Side-chain recognition between a nanobody and an Hsp90 activator homologue

The target is an Activator of Hsp90 ATPase homologue 1/2-like C-terminal domain-containing protein from Actinomycetes.

Target sequence: MGHEFELTDVAEAGATPEQVWEAIATGPGVDSWFMGRTEVEGGTGGTIRGAFGAYRPEYRIHEWEPAEKLAYASETAPDGRRIAYEFLIEGRAGGSTVIRCVTSGFLPGDDWEDEFEAMTAGGAMFFRTLVEYVTHFAERVAVPVTAFGPPVGDWAEAWVRLGHALGLRTRPAEGDRVRVGHAGRAPRDGVVYAVNDQTAGVRTADAMYRFLRGFHGPMVASHHVFTPGADAEAEEQSWGEWLNRVFG

Starting nanobody, numbered sequentially rather than by an antibody scheme: QVQLQESGGGLVQPGGSLRLSCAASGFTFPPDEMSWVRQAPGEGREWVSRIDTVTDAPYYADSVKGRFTIARDNVKNTLYLLMDSLKSDDTAVYYCARFTFGDTFFFMKTYWGQGTQVTVSS

The predicted pose of the binder on its target:
């Protein structure tokens, strides 16, 4: 069984339309807020290729209107799976920009409801992360970092443990001020910029951190490090050990 | 159907060695990561070691680094954990796991074995 879907995210960002365009329409831009690595061969008829672990999605660009509109979609897989993305960028008087992202397609399989729920929560978090990126880190390029913790049996408790690890008395809530320390490094001040049922996002002066509920599995760290010279493998090892200590 | 079956556990004296195996069958897509996770009685689960299945880079928890070695055999579709210098603190059920992000970014499919008991006692 499967399900057709459509999800819409809209926000106003304190960035120019051109800064938003660079964030969504270039490989280094997408790498700075989204999961994994992305290559963009720009222009209508061009290609967007993602790489996240073994996952290698490929999309064809259908609309390429710099600083205004980007639309791209996958081929339909033999099982009917297809995913399409549409971004609309609209500048406002006063220098801000409205960003609209529509995600649509078909999710095959009997577990489509769980996948749709994860896509909805994760998609919302990363859309909010795009807004954080263009607002606070525009024109900088991050090293994306992914790390996996041990399996979680009790998510309510896990979120409280995350809060404690961040210097809070309870689970993170939007606006909370936190301190983030890992791998023997000095703690850094941060703020929780978004939460939902499956995710929590933290921004510091030189990084954005997302903690994602894994389906039937671990807490996942999906981070973006803007520190010059950051080593992705070292960061991944460090965050894996951090996750093991906090959730093990 | 994806199936993972661990074997190789048992009773061993401190300082001893064991080799755990995880035979995998029935999956239709490559995993992003294969891991060993353990759970001692009355404790939470702890990842022990993982291997990036694209780069073959191994990773180890600090508690086992230098004593345990993760390896895989792609021909046999089998993951191994070589455990040396075993301590009583290593007593646990050891689980093999495979993680993959299917065809979307936010949905991780996780597959677990049934576990194999390792007991380290004098």
């Amino acid at each position: 069984m499967g399900h057709e879907f459509e999800l819409t995210d809209v926000a106003e960002a304190g960035a120019t339309p051109e800064q938003v365009w660079e964030a969504i329409a270039t490989g280094p831009g997408v790498d700075s807020w989204f999961m994994g690595r992305t290559e963009v061969e720009g222009g209508t008829g061009g290609t967007i290729r993602g790489a996240f672990g073994a996952y290698r999605p490929e999309y064809r660009i259908h609309e390429w209107e710099p600083a205004e509109k980007l639309a791209y979609a996958s081929e339909t897989a033999p099982d009917g799976r297809r995913i399409a993305y549409e971004f609309l960028i609209e500048g406002r008087a006063g220098g801000s920009t409205v960003i609209r992202c529509v995600t649509s397609g078909f999710l095959p399989g009997d577990d489509w409801e769980d996948e749709f729920e994860a896509m909805t929560a994760g998609g919302a978090m990363f859309f909010r992360t795009l807004v954080e990126y263009v607002t606070h880190f525009a024109e900088r390029v991050a090293v994306p970092v992914t790390a996996f913790g041990p399996p979680v049996g009790d998510w309510a408790e896990a979120w409280v443990r995350l809060g404690h690890a961040l210097g809070l008395r309870t689970r993170p809530a939007e606006g909370d001020r936190v301190r983030v320390g890992h791998a023997g490094r000095a703690p850094r001040d941060g703020v929780v910029y978004a939460v939902n049922d499956q995710t929590a996002g933290v921004r510091t002066a030189d990084a954005m951190y997302r903690f994602l509920r894994g389906f039937h599995g671990p807490m996942v760290a999906s981070h973006h490090v803007f520190t010059p010279g950051a080593d992705a493998e070292a960061e991944e090892q460090s965050w894996g050990e951090w996750l093991n200590r906090v959730f093990g | 159907q994806v199936q993972l079956q661990e074997s190789g556990g048992g009773l061993v004296q401190p300082g001893g060695s064991l080799r755990l195996s995880c035979a995998a069958s029935g999956f239709t897509f490559p995993p992003d990561e294969m891991s060993w996770v353990r759970q001692a009685p009355g404790e939470g689960r702890e990842w022990v070691s993982r291997i990036d299945t694209v780069t073959d880079a191994p990773y180890y928890a600090d508690s086992v680094k230098g004593r345990f070695t993760i390896a895989r055999d792609n021909v046999k579709n089998t993951l191994y954990l070589l455990m040396d210098s075993l301590k009583s603190d290593d007593t646990a059920v050891y689980y093999c796991a495979r993680f993959t992000f299917g065809d979307t970014f936010f949905f991780m499919k996780t597959y677990w074995g049934q576990g194999t008991q390792v007991t380290v006692s004098s």

All structures and effects on binding described here are computed predictions, not laboratory measurements.

Design 1. The CDR3 substitutions D103G, F105T and F107D leave predicted binding about the same. G103 keeps a backbone hydrogen bond to target Y55 but gives up the salt bridge to target R81. F105 lies against target F34, M35, F52, Y55 and P57, of which threonine reaches only M35. D107 trades broad aromatic packing for a place beside the like-charged target E115. New contact between binder F101 and target Y55 may offset some of these losses. The starting nanobody remains the incumbent, the best design so far and the basis for the next.

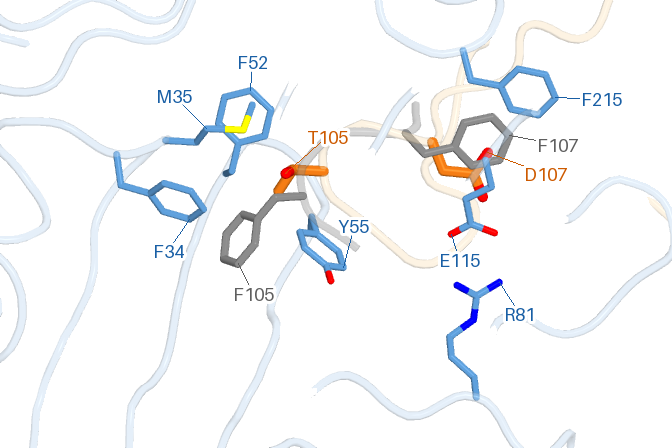
F105T and F107D, with old side chains in gray, new ones in orange, and target residues including M35, Y55 and E115 in blue. Here and below, any dashes link polar atoms that lie close in one sampled model; the text follows the consensus of the predictions, so the two can differ.

Design 2. With R50N in CDR2 and F101Y and F106Y in CDR3, predicted affinity falls sharply. In the incumbent, R50 only grazes the target, F101 rests on target F52 and F148, and F106 occupies a pocket formed by target F34, M35, M119, G122, G123 and F126. Burying a hydroxyl in either nonpolar site could be costly, but the variant has no reliable pose, and the loss of the arginine may also matter.

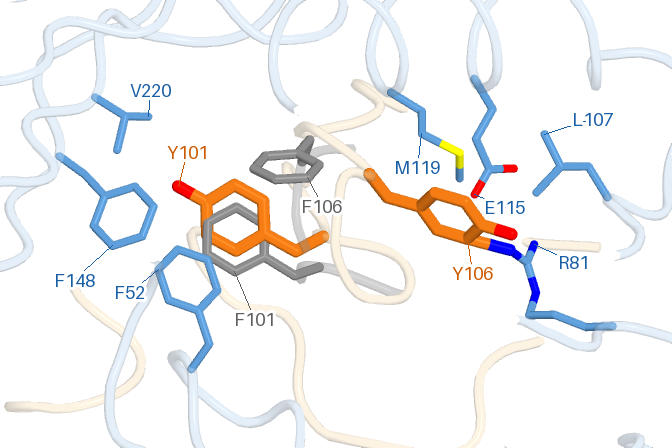
F106Y and F101Y, shown with target F52, M119, F148 and V220.

Design 3. P30W, in CDR1, makes no appreciable difference by the score. The proline just brushes target A54, and tryptophan finds no stable partner. Binder D32 loses its hydrogen bond to the backbone of target A54, while binder F106 gains contact with target A118. A large ring at this edge seems to have little to lie against, and it is not kept.

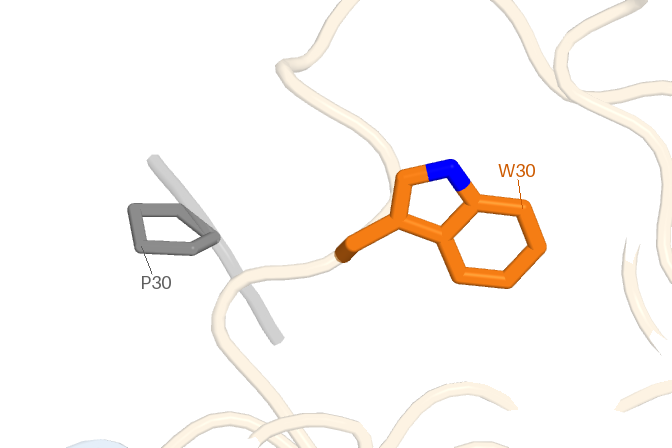
P30W, with the old binder overlaid on the new pose and no target residue near enough to draw.

Design 4. Pairing Y59H in CDR2 with T104Y in CDR3 leaves predicted affinity essentially level. Histidine loses the contact that Y59 makes with target Q237. T104 hydrogen-bonds to target E115 and, through its backbone, to target Y55. Tyrosine bonds to target Y85 instead, while still lying against target I83 and M119. One set of polar contacts appears to stand in for another, and the incumbent stays.

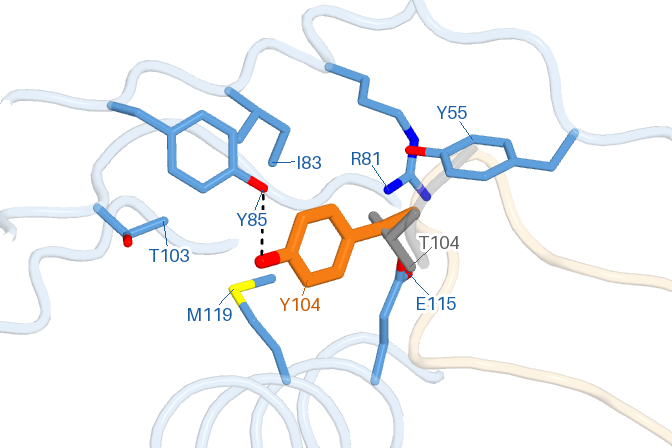
T104Y among target Y55, I83, Y85, E115 and M119.

Design 5. The single CDR1 substitution D32A weakens predicted binding. The aspartate sits against target G53 and A54 and hydrogen-bonds to the backbone of the latter, whereas the alanine variant cannot be placed with confidence. A methyl group cannot accept a hydrogen bond, yet design 3 loses that bond without penalty. The aspartate's packing, or its influence on the shape of CDR1, probably contributes as well.

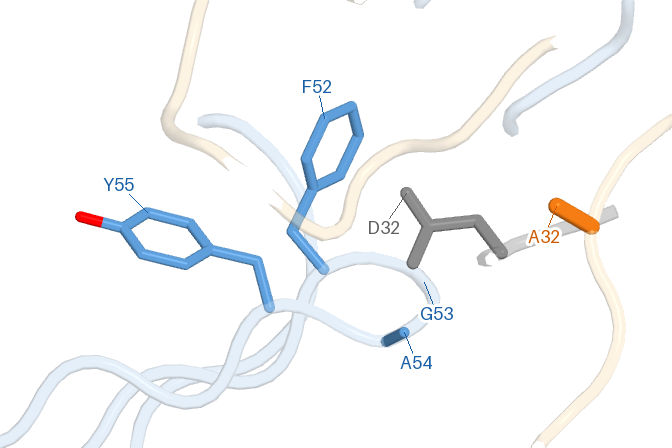
D32A beside target F52, G53, A54 and Y55.

Design 6. P30F leaves the nanobody about as likely to bind, by the model. Like tryptophan, phenylalanine replaces a glancing touch on target A54 with no lasting contact. Small gains elsewhere, between binder D62 and target E241 and between binder F106 and target A118, bring no clear advantage, so proline is retained.

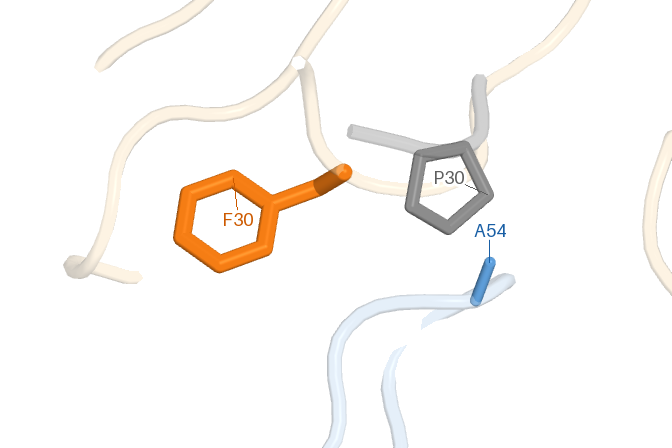
P30F, shown with target A54.

Design 7. A design carrying D32R and F106I is inferior by the score. It yields no dependable pose, so only the former contacts offer an explanation. Arginine puts a long cation where a short acid meets the backbone of target A54, and branched isoleucine may fill the pocket between target F34, M119 and F126 less well than a flat ring. Since changing D32 alone is already harmful in design 5, the cost of F106I is uncertain.

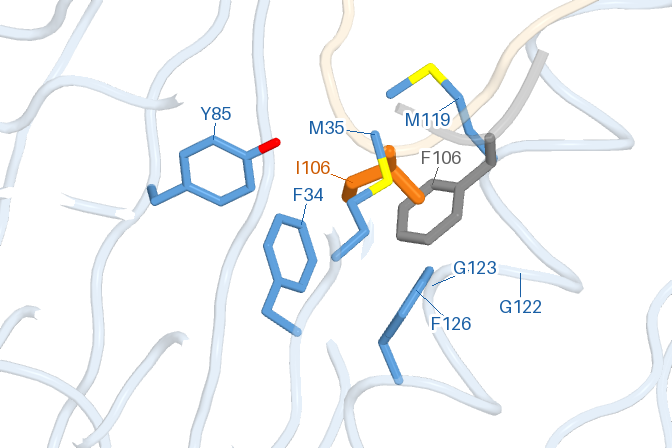
F106I, shown with target F34, M35, M119, G122, G123 and F126.

Design 8. F107E, in CDR3, makes the nanobody less likely to bind, by the model. The phenylalanine spreads across target D111, D114, E115, A118 and F215, while the glutamate variant has no trustworthy placement. Lost packing and repulsion from the acidic patch are plausible causes. The penalty seems to depend on context, however, because F107D is tolerated in design 1, where the acid is shorter and D103G removes another negative charge from the loop.

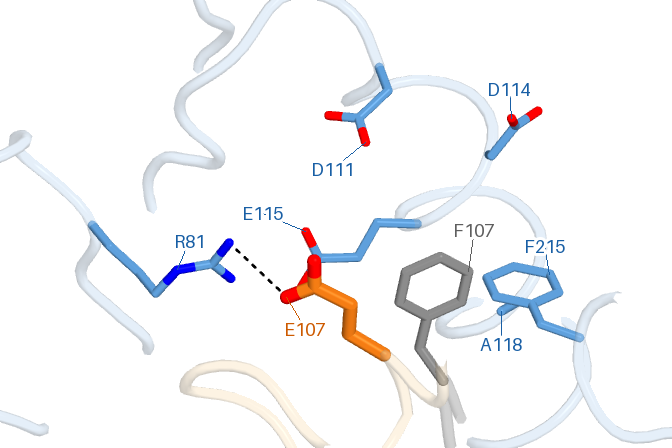
F107E, shown with target D111, D114, E115, A118 and F215.

Design 9. When Y59N and T104M are made together, predicted affinity falls. Asparagine removes the ring that meets target Q237, and methionine lacks the hydroxyl with which T104 can bond to target E115. Both threonine and the tolerated tyrosine offer a hydroxyl at binder position 104, which suggests that one is useful there. The pose is too uncertain to confirm this, and neither substitution is tested alone.

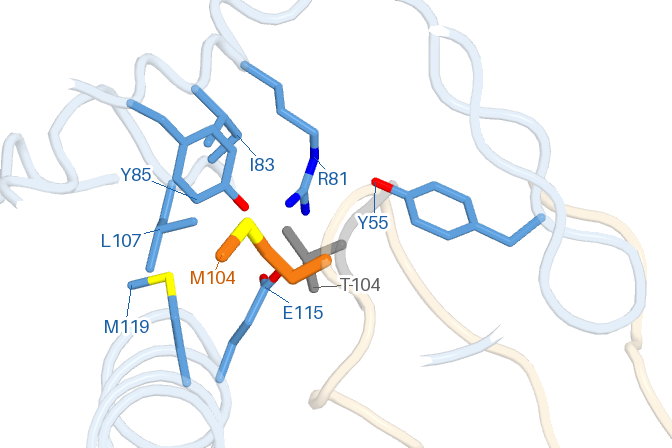
T104M among target Y55, I83, Y85, E115 and M119.

Design 10. With A57L in CDR2 and D103K in CDR3, predicted binding is stronger. Neither alanine nor leucine at position 57 holds a steady contact here. K103 preserves the backbone hydrogen bond to target Y55 and still lies against target R81, but a salt bridge becomes a meeting of like charges. Binder F106 gains target A118, and binder Y59 loses target Q237. These contacts do not explain the improvement, although they indicate that the salt bridge is dispensable. Both substitutions pass into the new incumbent.

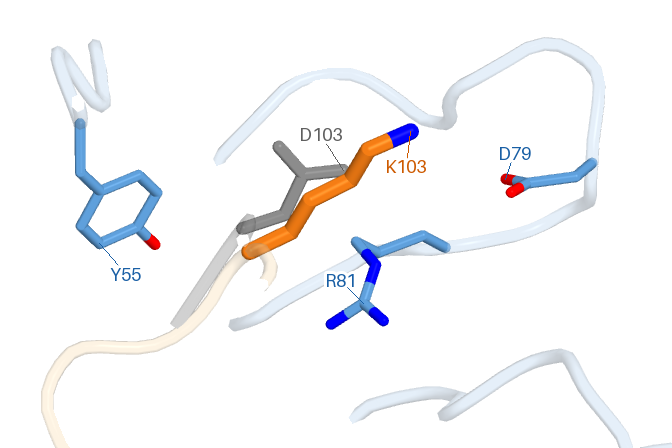
D103K beside target Y55, D79 and R81.

Design 11. M108Y, in CDR3, improves the modelled interface. Methionine lies on target F148, P218 and V220, with a main-chain hydrogen bond to target F215. Tyrosine keeps target P218 and V220, extends over R213, G214 and G217, and hydrogen-bonds to the target backbone at L212, R213 and G214. A ring tipped with a hydroxyl plausibly suits this site, where nonpolar surface adjoins available peptide groups. Binder P30, D32 and W47 also gain contacts, with target A54, F148 and G248 respectively. This design becomes the incumbent.

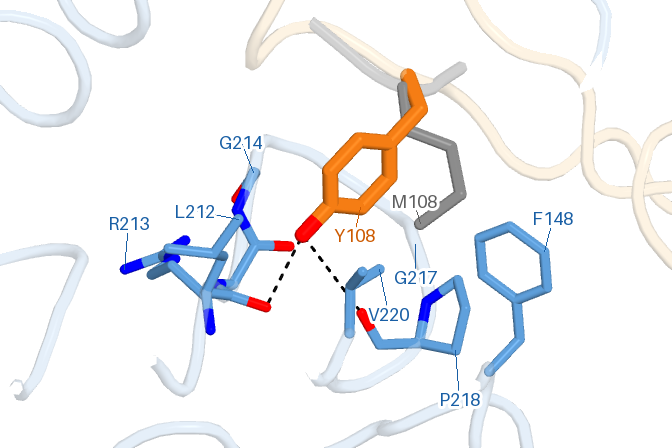
M108Y, shown with target L212, R213, G214, P218 and V220.

Design 12. The CDR3 combination of T100G, F105P and the reversion Y108M is superior by the score. Position 100 has no stable target contact before or after. Proline keeps only target M35 and Y55 from the wider patch covered by F105. Methionine surrenders the tyrosine's hydrogen bonds and settles on target F148, G214 and P218, while binder W47 and F99 both gain target P151. With local contacts reduced, the benefit may lie in loop shape, since glycine permits unusual backbone angles and proline restricts them. No substitution can be credited alone, and all three are carried forward.

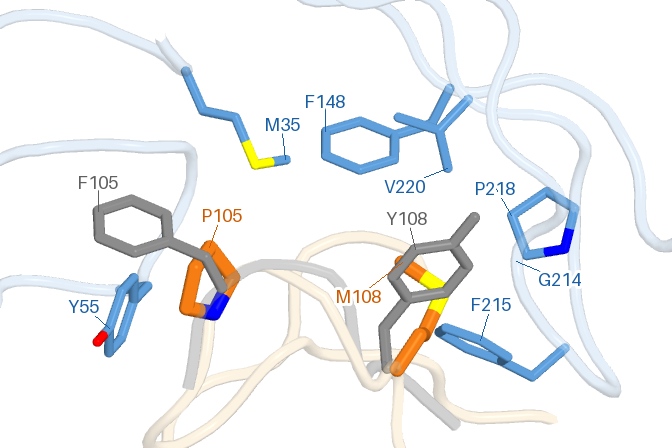
Y108M and F105P, shown with target M35, Y55, F148, G214 and P218.

Design 13. On introducing E33L in CDR1 with P105E and F106H in CDR3, the modelled interface deteriorates severely. Leucine makes firmer contact than glutamate with target F148 and P218, but E105 only skims target Y55 and R81, and H106 has no steady hold on the pocket that phenylalanine fills. The pose shifts, and binder F99, F101 and K103 lose packing against target P151, F148 and R81 respectively. The likeliest reading is that polar side chains at 105 and 106 dislodge a hydrophobic anchor.

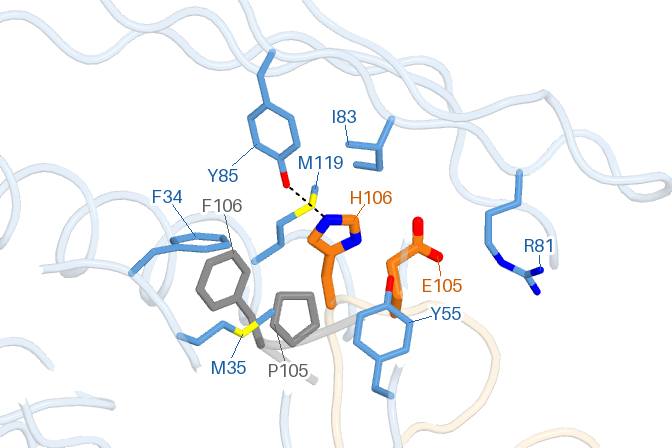
F106H and P105E, shown with target F34, M35, Y55, R81 and M119.

Design 14. Predicted binding with P31F in CDR1 and F99M and P105I in CDR3 is far weaker. Position 31 still only brushes target A54, and M99 meets the same target P151, G217 and P218 as phenylalanine. I105 even adds target F34 and F52 to the proline's partners. Binder S35 loses target P151 and binder F107 loses target D111, but these changes hardly account for so large a decline. Removing two prolines may loosen the loops, or methionine may fit less closely than a ring.

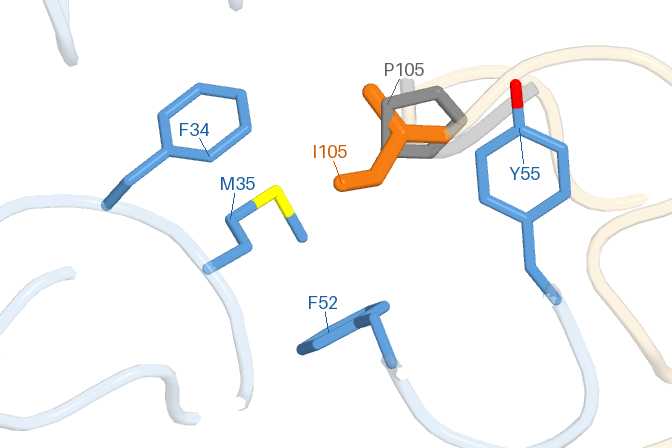
P105I among target F34, M35, F52 and Y55.

Design 15. D52W in CDR2, together with G102T and M108I in CDR3, gives a design markedly inferior by the score. Tryptophan turns a marginal contact with target F148 into packing, and T102 only grazes target Y55 and E115. Isoleucine keeps target G214 but loses F148 and P218. Binder P105 and F106 lose target M35 and M119, which binder F101 and T104 respectively pick up. Two new beta-branched residues may distort CDR3, although the bulky tryptophan could also be responsible.

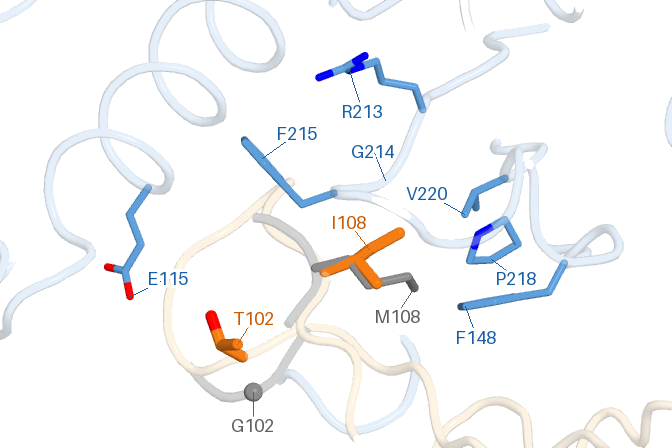
M108I and G102T, shown with target E115, F148, G214 and P218.

Design 16. With P30W and M108F, predicted affinity falls steeply. P30 packs against target A54 in this incumbent, and tryptophan scarcely reaches it. F108 meets target G214 and V220, but lacks both the methionine's contacts with target F148 and P218 and the hydroxyl that tyrosine offers. Despite some gains elsewhere, binder W47 loses target P151, and binder R50 loses target P150 and its hydrogen bond to the backbone of target G240. Suspicion falls on M108F because P30W is neutral in design 3, though that result comes from a different background.

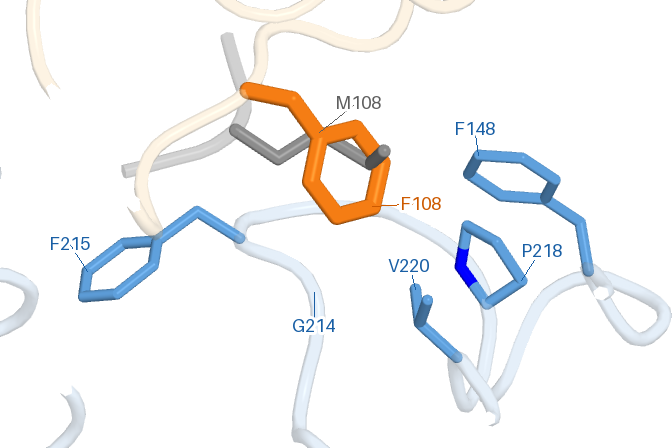
M108F, shown with target F148, G214, F215, P218 and V220.

The best design overall is design 12, which differs from the start by A57L, T100G, D103K and F105P. Its predicted binding is far stronger than that of the starting nanobody, and its interface is modelled with confidence.

Final sequence: QVQLQESGGGLVQPGGSLRLSCAASGFTFPPDEMSWVRQAPGEGREWVSRIDTVTDLPYYADSVKGRFTIARDNVKNTLYLLMDSLKSDDTAVYYCARFGFGKTPFFMKTYWGQGTQVTVSS

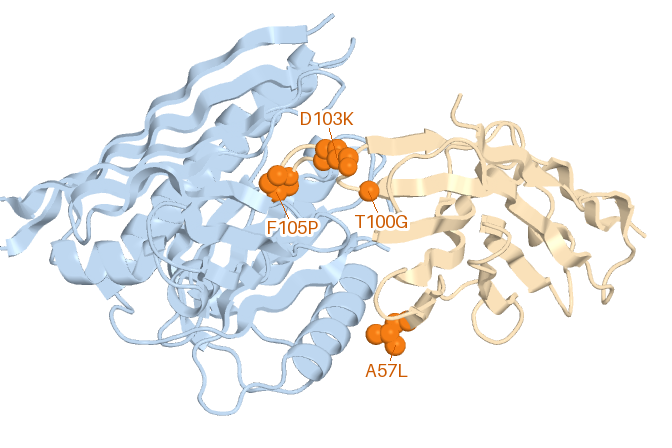
The whole final complex, with the target in pale blue, the binder in pale orange and the side chains that differ from the start as orange spheres.

Against this target, the predictions favor a largely hydrophobic CDR3. Binder F106 fills the pocket bounded by target F34, M35, M119 and F126, F101 lies on target F52, F148 and V220, and F99 meets target P151 and P218. Binder F107 covers the acidic patch around target D114 and E115, with binder K109 pairing with target D111. Position 108 does well with flexible methionine or with tyrosine that bonds to the target backbone, and position 104 appears to prefer a hydroxyl. Glycine at 100 and proline at 105 are favored in combination with M108, as is lysine at 103 with leucine at 57.

Outside CDR3, the predictions favor aspartate at 32, beside the backbone of target A54, and the best design seats W47, R50 and Y59 on the surface around target P150 and N244. They argue against alanine at 32 and glutamate at 107. On the less direct evidence of combined substitutions, they also discourage polar or branched replacements for F106, isoleucine or phenylalanine at 108, and the loss of loop prolines or G102. Larger aromatic residues at 30 bring no predicted benefit.